# A nanobody against a bacterial antibiotic biosynthesis monooxygenase

A glutamate projects from a helix of this bacterial antibiotic biosynthesis monooxygenase, placing a negative charge beside a largely nonpolar stretch of helix, loop and strand. That surface was the site for a designed nanobody. All structures and binding outcomes described here came from computation, and none was measured.

Target sequence: MAIVMVSDAGTDTVEQYDQIINQLDEAGYGNPQGRLSHTAALKDNGSYFVVDVWESAEDLERFAQVLVPLIEAVGGVAPDLKISPLHSMINGR

Starting nanobody: QVQLVESGGGLVQPGGSLRLSCAASGFYLFIYENYWVRQAPGKGPEWLSHMSLSGSTKKYTDSVKGRFTISRDNAKNTLYLQMNSLKPDDTAVYYCVAEFPLSEGTKYWGQGTQVTVSS

This is the structural model for those sequences.
């Protein structure tokens, strides 16, 4: 069952986000199995939140085991996560 | 390997306090829904407390509300249950449970720790 994940980074910086993305790419996880889309948005406080769509909760669970150590390595904190069933996905042109 | 290990149980007098610990390995507790469940002899499981994903929400069943507090230390990857004002009716095996949201039927359970409240 496909899911939507919203991850609010709290006060973590966009620079930390960019470092994590680079480290994921270097580790071969730039296109993790089962992630259908990834968007990161700026917040008014200079932090960010992420909206992902995943083919399954199990794919996200597996990816999280790689991601969390990288968040810790750049001095990030545990994000605020919300996970819900995908109801509809409409892609732009 | 995914594993949850409870500790901190024991014998305590009525009115006493205990703090239970649940150490997780092989996964990060803060990305899971976390629960404390107890089972007394001859009874079905009672789901006492729930900490939502990322710890933003904590819920308790009426029988323990105000006496028990769920908490988590993400750096130690450990879930806690602080139990105050213990009563003989609190005697049970206590389990921690972790469930990834929307994962089909998968729950991870510890082996449990015995709490006995008796004079």
């Amino acid at each position: 069952m496909a899911i939507v994940m919203v991850s609010d980074a709290g006060t973590d910086t966009v620079e930390q986000y960019d470092q994590i993305i680079n480290q994921l790419d270097e580790a071969g996880y730039g296109n993790p199995q089962g992630r259908l889309s990834h968007t990161a948005a700026l917040k008014d406080n200079g932090s960010y939140f992420v909206v992902d769509v995943w083919e399954s909760a199990e794919d996200l669970e597996r990816f999280a085991q790689v991601l969390v150590p990288l968040i810790e390595a750049v001095g990030g904190v545990a994000p605020d996560l919300k996970i819900s069933p995908l109801h509809s996905m409409i892609n732009g042109r | 390997q995914v594993q949850l290990v409870e500790s901190g149980g024991g014998l305590v007098q009525p009115g006493g306090s205990l703090r239970l610990s649940c150490a997780a390995s092989g996964f990060y507790l803060f990305i899971y829904e976390n629960y404390w469940v107890r089972q007394a002899p001859g009874k079905g499981p009672e789901w006492l407390s729930h900490m939502s994903l990322s710890g933003s929400t904590k819920k308790y069943t009426d029988s323990v509300k105000g006496r028990f507090t769920i908490s988590r230390d993400n750096a130690k990857n450990t879930l806690y249950l602080q139990m105050n004002s213990l009563k003989p009716d609190d005697t049970a095996v206590y389990y921690c449970v972790a469930e990834f949201p929307l994962s089909e039927g998968t729950k991870y359970w510890g082996q449990g720790t015995q709490v006995t409240v008796s004079s």

Numbering runs sequentially along each chain, without an antibody scheme. In the starting model, the binder's Tyr32 hydrogen-bonded to that glutamate, target Glu61. The rest of CDR1 reached target Val68 and the loop from Ala78 to Leu81. CDR2 lay near target Asp80 and Ile83, while CDR3 spanned helix, strand and N-terminus. Every swap was made in the binder and compared with the template, meaning the best design up to that point.

Trial 1. The swaps p.Leu53Asn/p.Leu102Phe, in CDR2 and CDR3, had a negative predicted effect. Asn53 traded leucine's nonpolar contact with target Leu81 and Ile83 for a hydrogen bond to the Leu81 backbone. Phe102 still covered target Ile83 to Pro85 but no longer reached Met1 or Ile3, and binder Ser103 lost its bond to target Glu58. Neither swap could be blamed alone, and both were dropped.

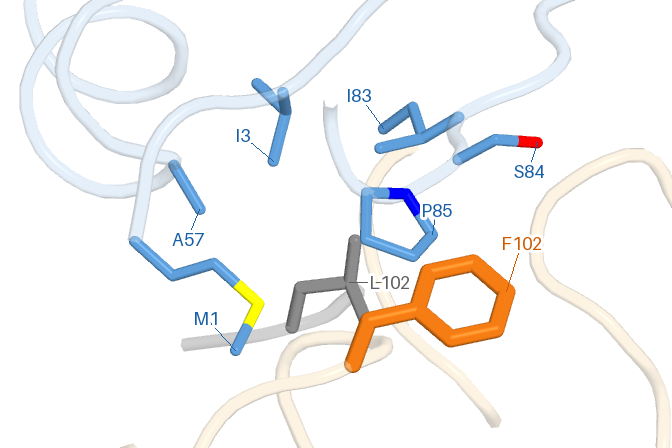
The p.Leu102Phe swap near target Met1, Ile3 and Ile83 to Pro85, with the old side chain gray, the new one orange and target residues blue. The close-ups each come from a single predicted structure, whose polar contacts are dashed; only those that persist from model to model count as bonds in the text.

Trial 2. With p.Phe100Asn in CDR3, the modelled interaction got much weaker. The phenylalanine had rested against target Ala57, Leu60, Glu61 and Ile83, between helix and strand, and the variant could not be placed reliably. A small polar amide was probably a poor substitute on so much hydrocarbon surface.

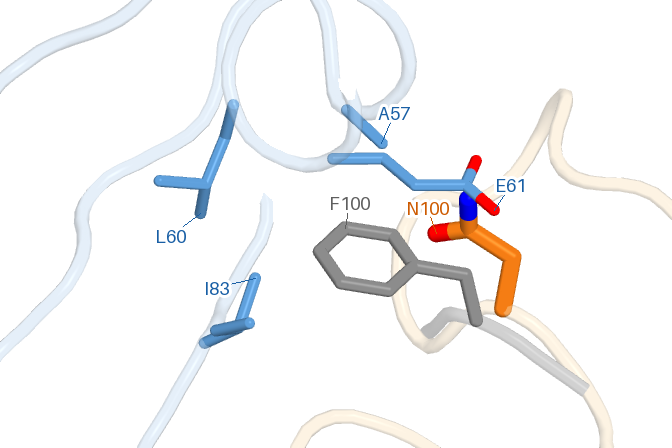
The p.Phe100Asn variant laid onto the template's pose, with target Ala57, Leu60, Glu61 and Ile83.

Trial 3. Combining p.Phe27Ser/p.Leu53Asn left the modelled interaction about the same, so the template stayed. Binder position 27, in CDR1, only grazed target Gln65 with either side chain. Asn53 again bonded to the backbone of target Leu81, and binder Tyr108 gained a hydrogen bond to target Glu61. The new polar contacts may have offset the missing leucine.

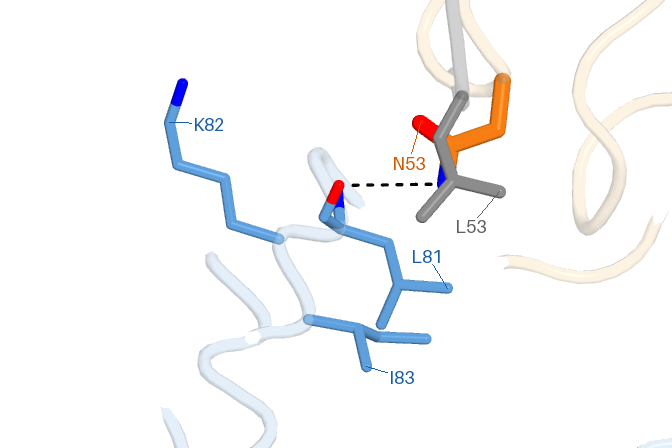
The p.Leu53Asn swap beside target Leu81, Lys82 and Ile83.

Trial 4. For p.Tyr28Ile in CDR1, the predicted effect was neutral. Isoleucine kept the tyrosine's contacts with target Val68 and Pro69 and added Gln65, to which its backbone hydrogen-bonded. Binder Ile31 exchanged target Leu81 for Ala64 and binder Tyr32 bonded to Gln65, while binder Leu53 left target Ile83. Gains on the helix seemed to balance losses elsewhere, and the swap was not adopted.

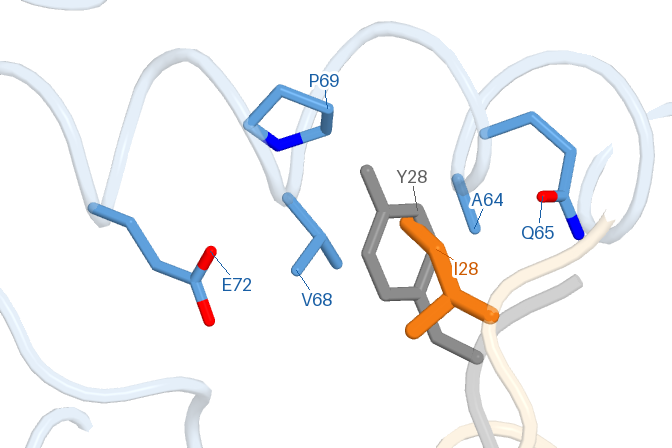
The p.Tyr28Ile swap against target Gln65, Val68 and Pro69.

Trial 5. The CDR3 pair p.Phe100Tyr/p.Leu102Arg had a strongly negative predicted effect. No dependable pose emerged. One swap added a hydroxyl to the ring beside target Leu60 and Ile83, and the other put a charge where leucine had met target Met1, Ile3 and Pro85. Polar groups are costly to bury without partners, so either could have been responsible.

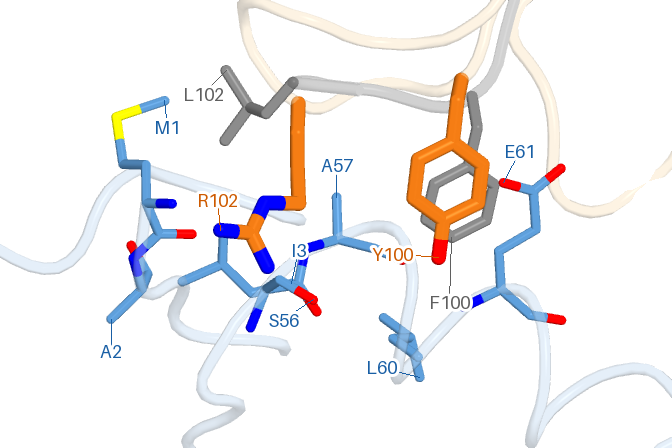
The p.Phe100Tyr/p.Leu102Arg variant laid onto the template's pose, near target Met1, Ile3, Ala57, Leu60 and Glu61.

Trial 6. The modelled interaction became far weaker after p.Tyr28Thr/p.Tyr32Gly in CDR1. Threonine offered less surface to target Val68 and Pro69, and glycine removed the side chain that had both touched and hydrogen-bonded to target Glu61. The resulting pose was uncertain, and the two effects could not be separated.

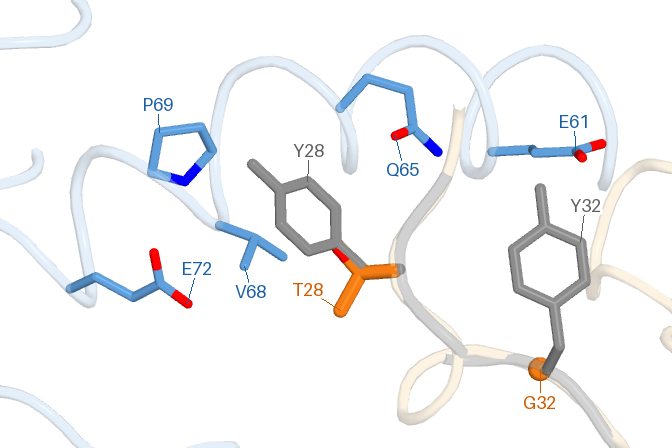
The p.Tyr28Thr/p.Tyr32Gly variant laid onto the template's pose, with target Glu61, Gln65, Val68 and Pro69.

Trial 7. On its own, p.Tyr32Asp had a large negative predicted effect, and no trustworthy complex was obtained. Aspartate lacks the tyrosine's ring and reach and, when ionized, cannot donate a hydrogen bond to target Glu61. Repulsion between the two carboxylates may have added to the loss.

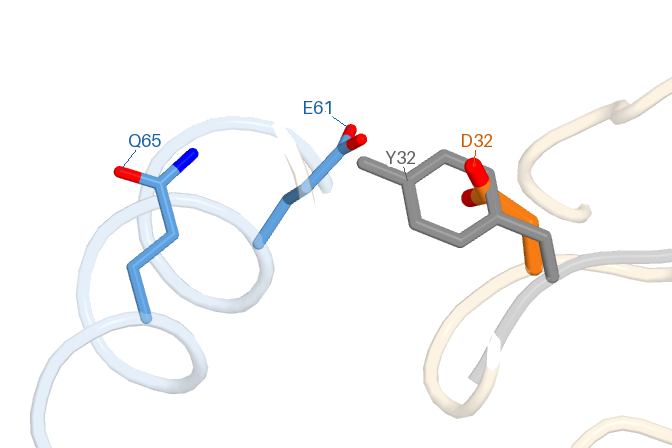
The p.Tyr32Asp swap with target Glu61 and Gln65.

Trial 8. The swap p.Phe100Trp made the modelled interaction much weaker, leaving no settled pose. Tryptophan preserved aromatic character, but its double ring may have been too bulky for the space among target Ala57, Leu60, Glu61 and Ile83. Size appeared to matter here as well as polarity.

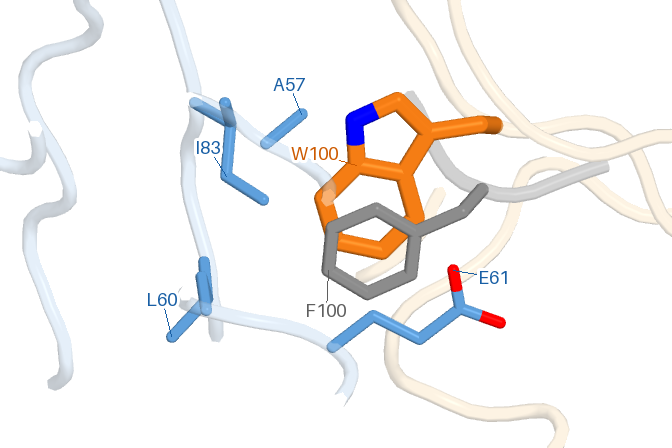
The p.Phe100Trp swap among target Ala57, Leu60, Glu61 and Ile83.

Trial 9. The predicted effect of p.Tyr32Pro was severely negative, and the binder's position could not be established. Proline has no donor for target Glu61 and also constrains the backbone. Glycine, aspartate and proline differ greatly, so the likeliest common cause was the loss of the tyrosine's ring and hydroxyl.

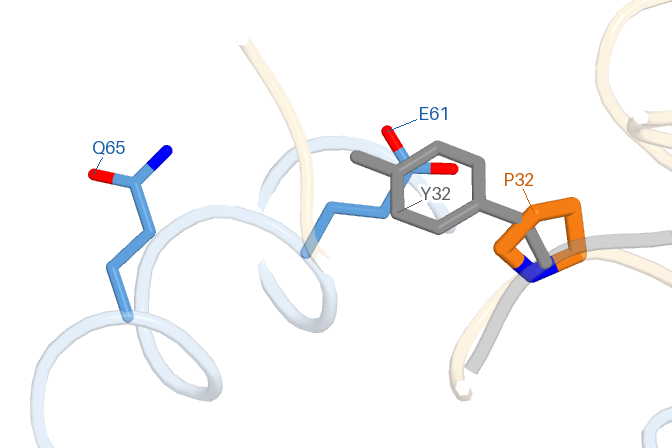
The p.Tyr32Pro swap with target Glu61 and Gln65.

Trial 10. Together, p.Ile31Leu/p.Ser103Gly, in CDR1 and CDR3, had no appreciable predicted effect. Leu31 touched target Leu81 as isoleucine had, while Gly103 gave up the serine's hydrogen bond to target Glu58. New contacts may have compensated: binder Phe30, Asn74 and Glu104 met target Leu81, Ala78 and Met1, respectively. The starting design remained the template.

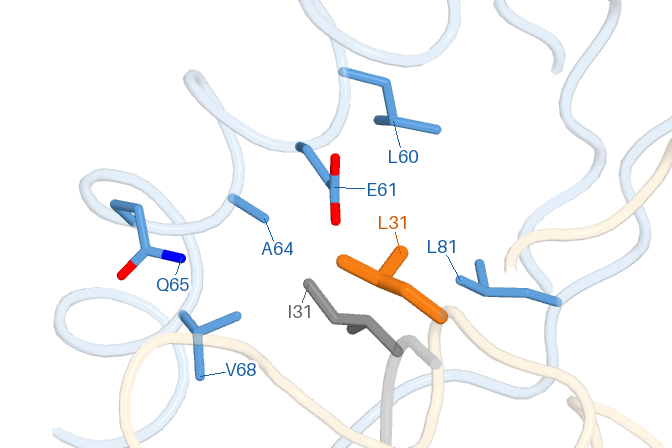
The p.Ile31Leu swap near target Ala64, Val68 and Leu81.

Trial 11. With p.Leu53Asn/p.Ser54Tyr in CDR2, the modelled interaction got stronger. Ser54 had touched target Asp80, whereas Tyr54 lay against Ser84 and Pro85, and Asn53 only skimmed target Leu81 to Ile83. The binder shifted, bringing its Tyr28 to target Ala64, its Phe30 to Leu81 and its Ile31 from Leu81 to Glu61. Binder Phe100 left target Leu60, and binder Pro101 left Ile83. Aromatic rings stack well on proline, a plausible source of the gain, but Tyr54 was never tested alone. Both swaps entered the template.

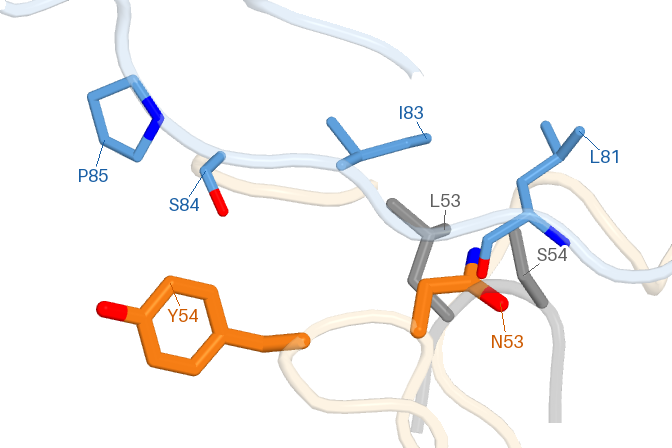
The p.Leu53Asn/p.Ser54Tyr swaps with target Leu81, Ile83, Ser84 and Pro85, the old binder laid onto the new pose.

Trial 12. The swap p.Phe100Leu had a positive predicted effect and was carried forward. Leucine met the same target residues as phenylalanine in the shifted pose: Ala57, Glu58 and Glu61. The gains lay elsewhere, as binder Ile31 reached target Leu60 and Ala64 and binder Asn53 settled against target Ile83. A smaller side chain that stayed nonpolar, unlike asparagine, may have let the surfaces close together.

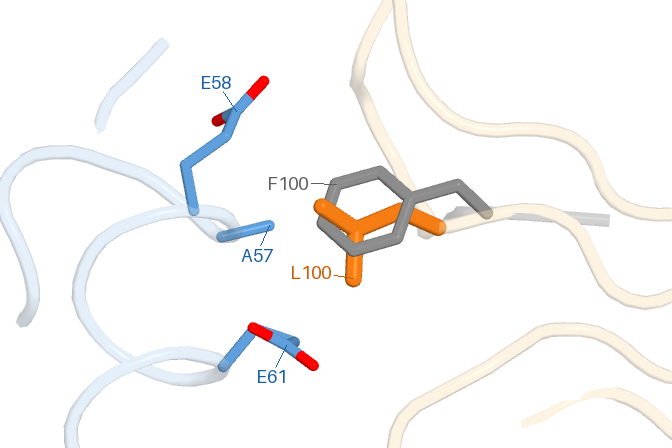
The p.Phe100Leu swap against target Ala57, Glu58 and Glu61.

Trial 13. After p.Phe30Trp in CDR1, the modelled interaction was far weaker. Tryptophan retained target Val68, Ala78 and Leu81 and added Pro79, while binder Asn53 bonded to the Leu81 backbone. However, binder Ile31 lost target Leu60 and Ala64, and binder Tyr32 lost its hydrogen bond to Glu61. The larger ring probably pushed its neighbours off the helix, and the swap was discarded.

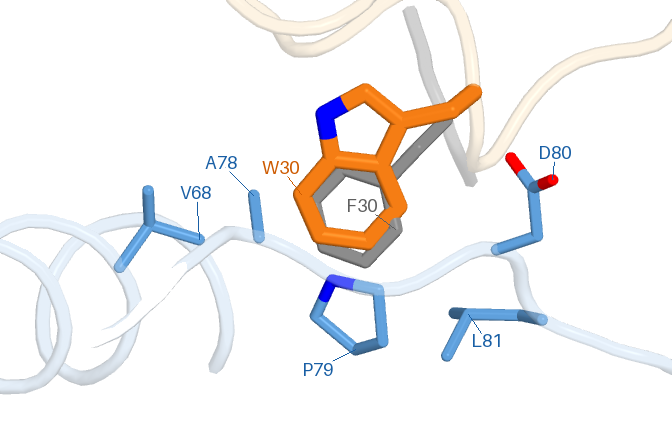
The p.Phe30Trp swap among target Val68, Ala78, Pro79 and Leu81.

Trial 14. The predicted effect of p.Gly26Asp was negligible, and the template was retained. This CDR1 position brushed target Gln65 both before and after. At the rim of the interface, the new charge could presumably remain in water, at little cost or benefit.

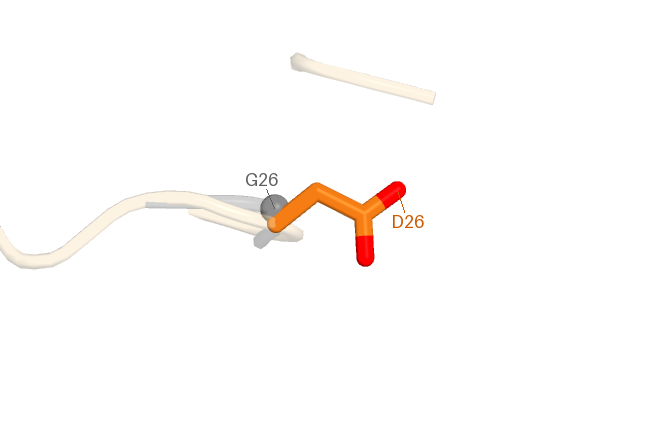
The p.Gly26Asp swap, with no target residue close enough to be drawn.

Trial 15. Made alone, p.Leu102Phe strengthened the modelled interaction and joined the template. Phenylalanine kept target Met1, Ile3, Ser84 and Pro85 and added Ile83, its broader face apparently filling this mostly nonpolar patch better. In trial 1 the same ring had missed Met1 and Ile3, which suggested that its value depended on the pose and the surrounding swaps.

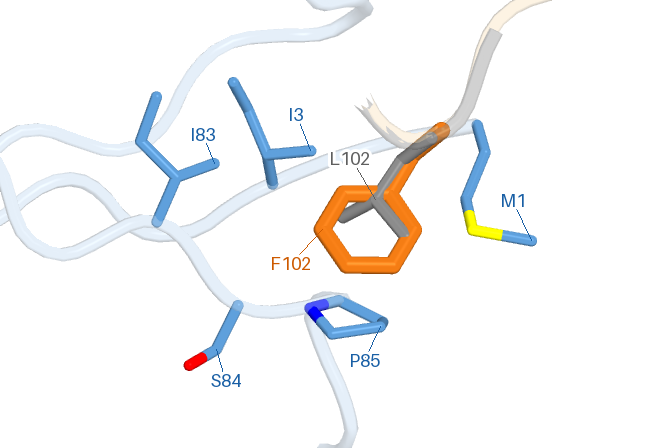
The p.Leu102Phe swap against target Met1, Ile3, Ile83, Ser84 and Pro85.

Trial 16. For p.Tyr28Ile/p.Phe30Arg, the predicted effect was sharply negative. Ile28 lost target Gln65. Arg30 stayed by target Ala78 and bonded to the Pro79 backbone but abandoned Val68 and Leu81. Binder Ile31 moved from target Leu60 and Ala64 to Glu61, and binder Tyr54 replaced Asn53 against target Leu81. Arginine on a greasy patch was the likelier cause, although Ile28 had been tolerated only on an earlier template. Neither was kept.

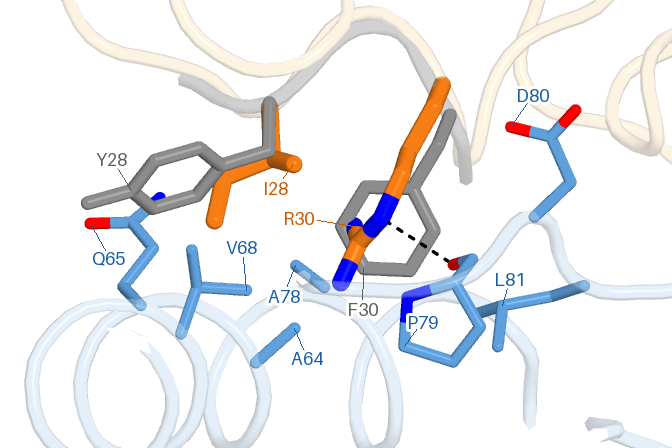
The p.Tyr28Ile/p.Phe30Arg swaps near target Ala64, Val68, Ala78, Pro79 and Leu81.

Trial 17. The single swap p.Ile31Leu weakened the modelled interaction. Leucine held target Leu60 and Ala64 and added Glu61 and Leu81, but CDR2 rearranged. Binder Gly55 and Ser56 hydrogen-bonded to target Leu81 and Asp80, respectively, while binder Asn53 left Leu81 and binder Tyr54 slid from target Ser84 and Pro85 to Lys82. That last loss may explain the contrast with trial 10, where there was no Tyr54 to displace. Isoleucine stayed.

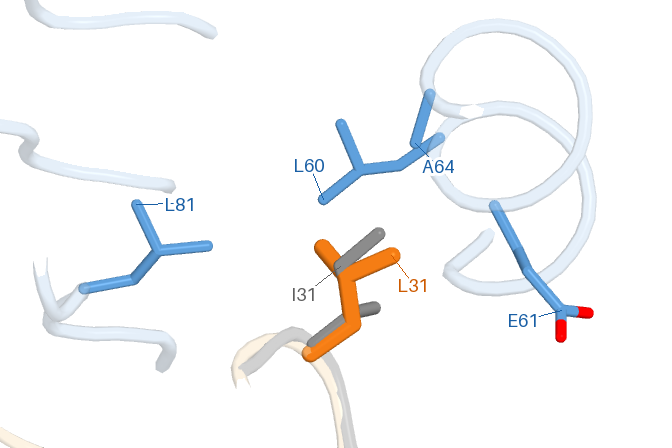
The p.Ile31Leu swap among target Leu60, Glu61, Ala64 and Leu81.

Trial 18. With p.Tyr28Met, the predicted effect was negative, and the template stood. Tyrosine had covered target Ala64, Gln65 and Val68, whereas methionine reached only Val68, and binder Tyr32 lost its hydrogen bond to target Glu61. A flexible chain may have braced CDR1 less well than a ring or the branched isoleucine of trial 4.

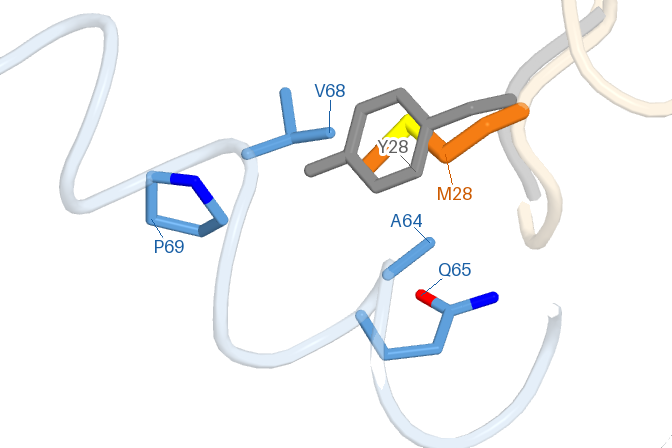
The p.Tyr28Met swap beside target Ala64, Gln65, Val68 and Pro69.

The best design was the template from trial 15, carrying p.Leu53Asn/p.Ser54Tyr/p.Phe100Leu/p.Leu102Phe. Its modelled interaction was far stronger than that of the starting nanobody, and its interface was predicted with confidence.

Final nanobody: QVQLVESGGGLVQPGGSLRLSCAASGFYLFIYENYWVRQAPGKGPEWLSHMSNYGSTKKYTDSVKGRFTISRDNAKNTLYLQMNSLKPDDTAVYYCVAELPFSEGTKYWGQGTQVTVSS

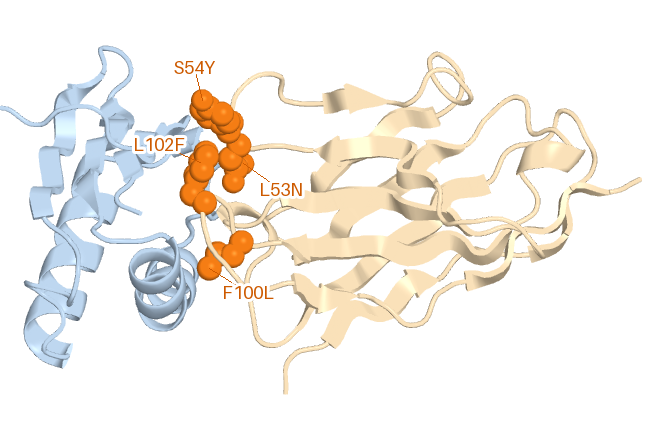
The whole final complex, with the target pale blue, the binder pale orange and the side chains that differ from the start shown as orange spheres.

In this model, binder Asn53 touched target Leu81 and paired backbone to backbone with Ile83, which binder Pro101 also contacted. Binder Ser103 bonded to target Glu58. The framework took part too: its Arg72 formed a salt bridge with target Asp80, its Asn74 bonded to Asp80 and the Ala78 backbone, and its Ala75 met target Val77.

The predictions favored well-fitted nonpolar side chains around a hydrogen bond from binder Tyr32 to target Glu61. Along the helix and adjoining loop, they favored the binder's Tyr28 over target Ala64 to Val68, its Phe30 between Val68 and Leu81, and its Ile31 against Leu60 and Ala64. They preferred a compact hydrophobic residue, leucine, at binder position 100. On the strand, they favored the binder's Asn53 and Tyr54 together and, in that setting, its Phe102 bridging to the target's N-terminus.

The predictions disfavored replacing binder Tyr32, putting tryptophan at binder position 30 or 100, and placing asparagine at 100. Arginine at 30 or 102 was also suspect, though tried only in pairs. Rim positions 26 and 27 appeared to offer little, and extra local contacts brought no predicted benefit when they displaced binder Tyr32 or Tyr54 from their partners.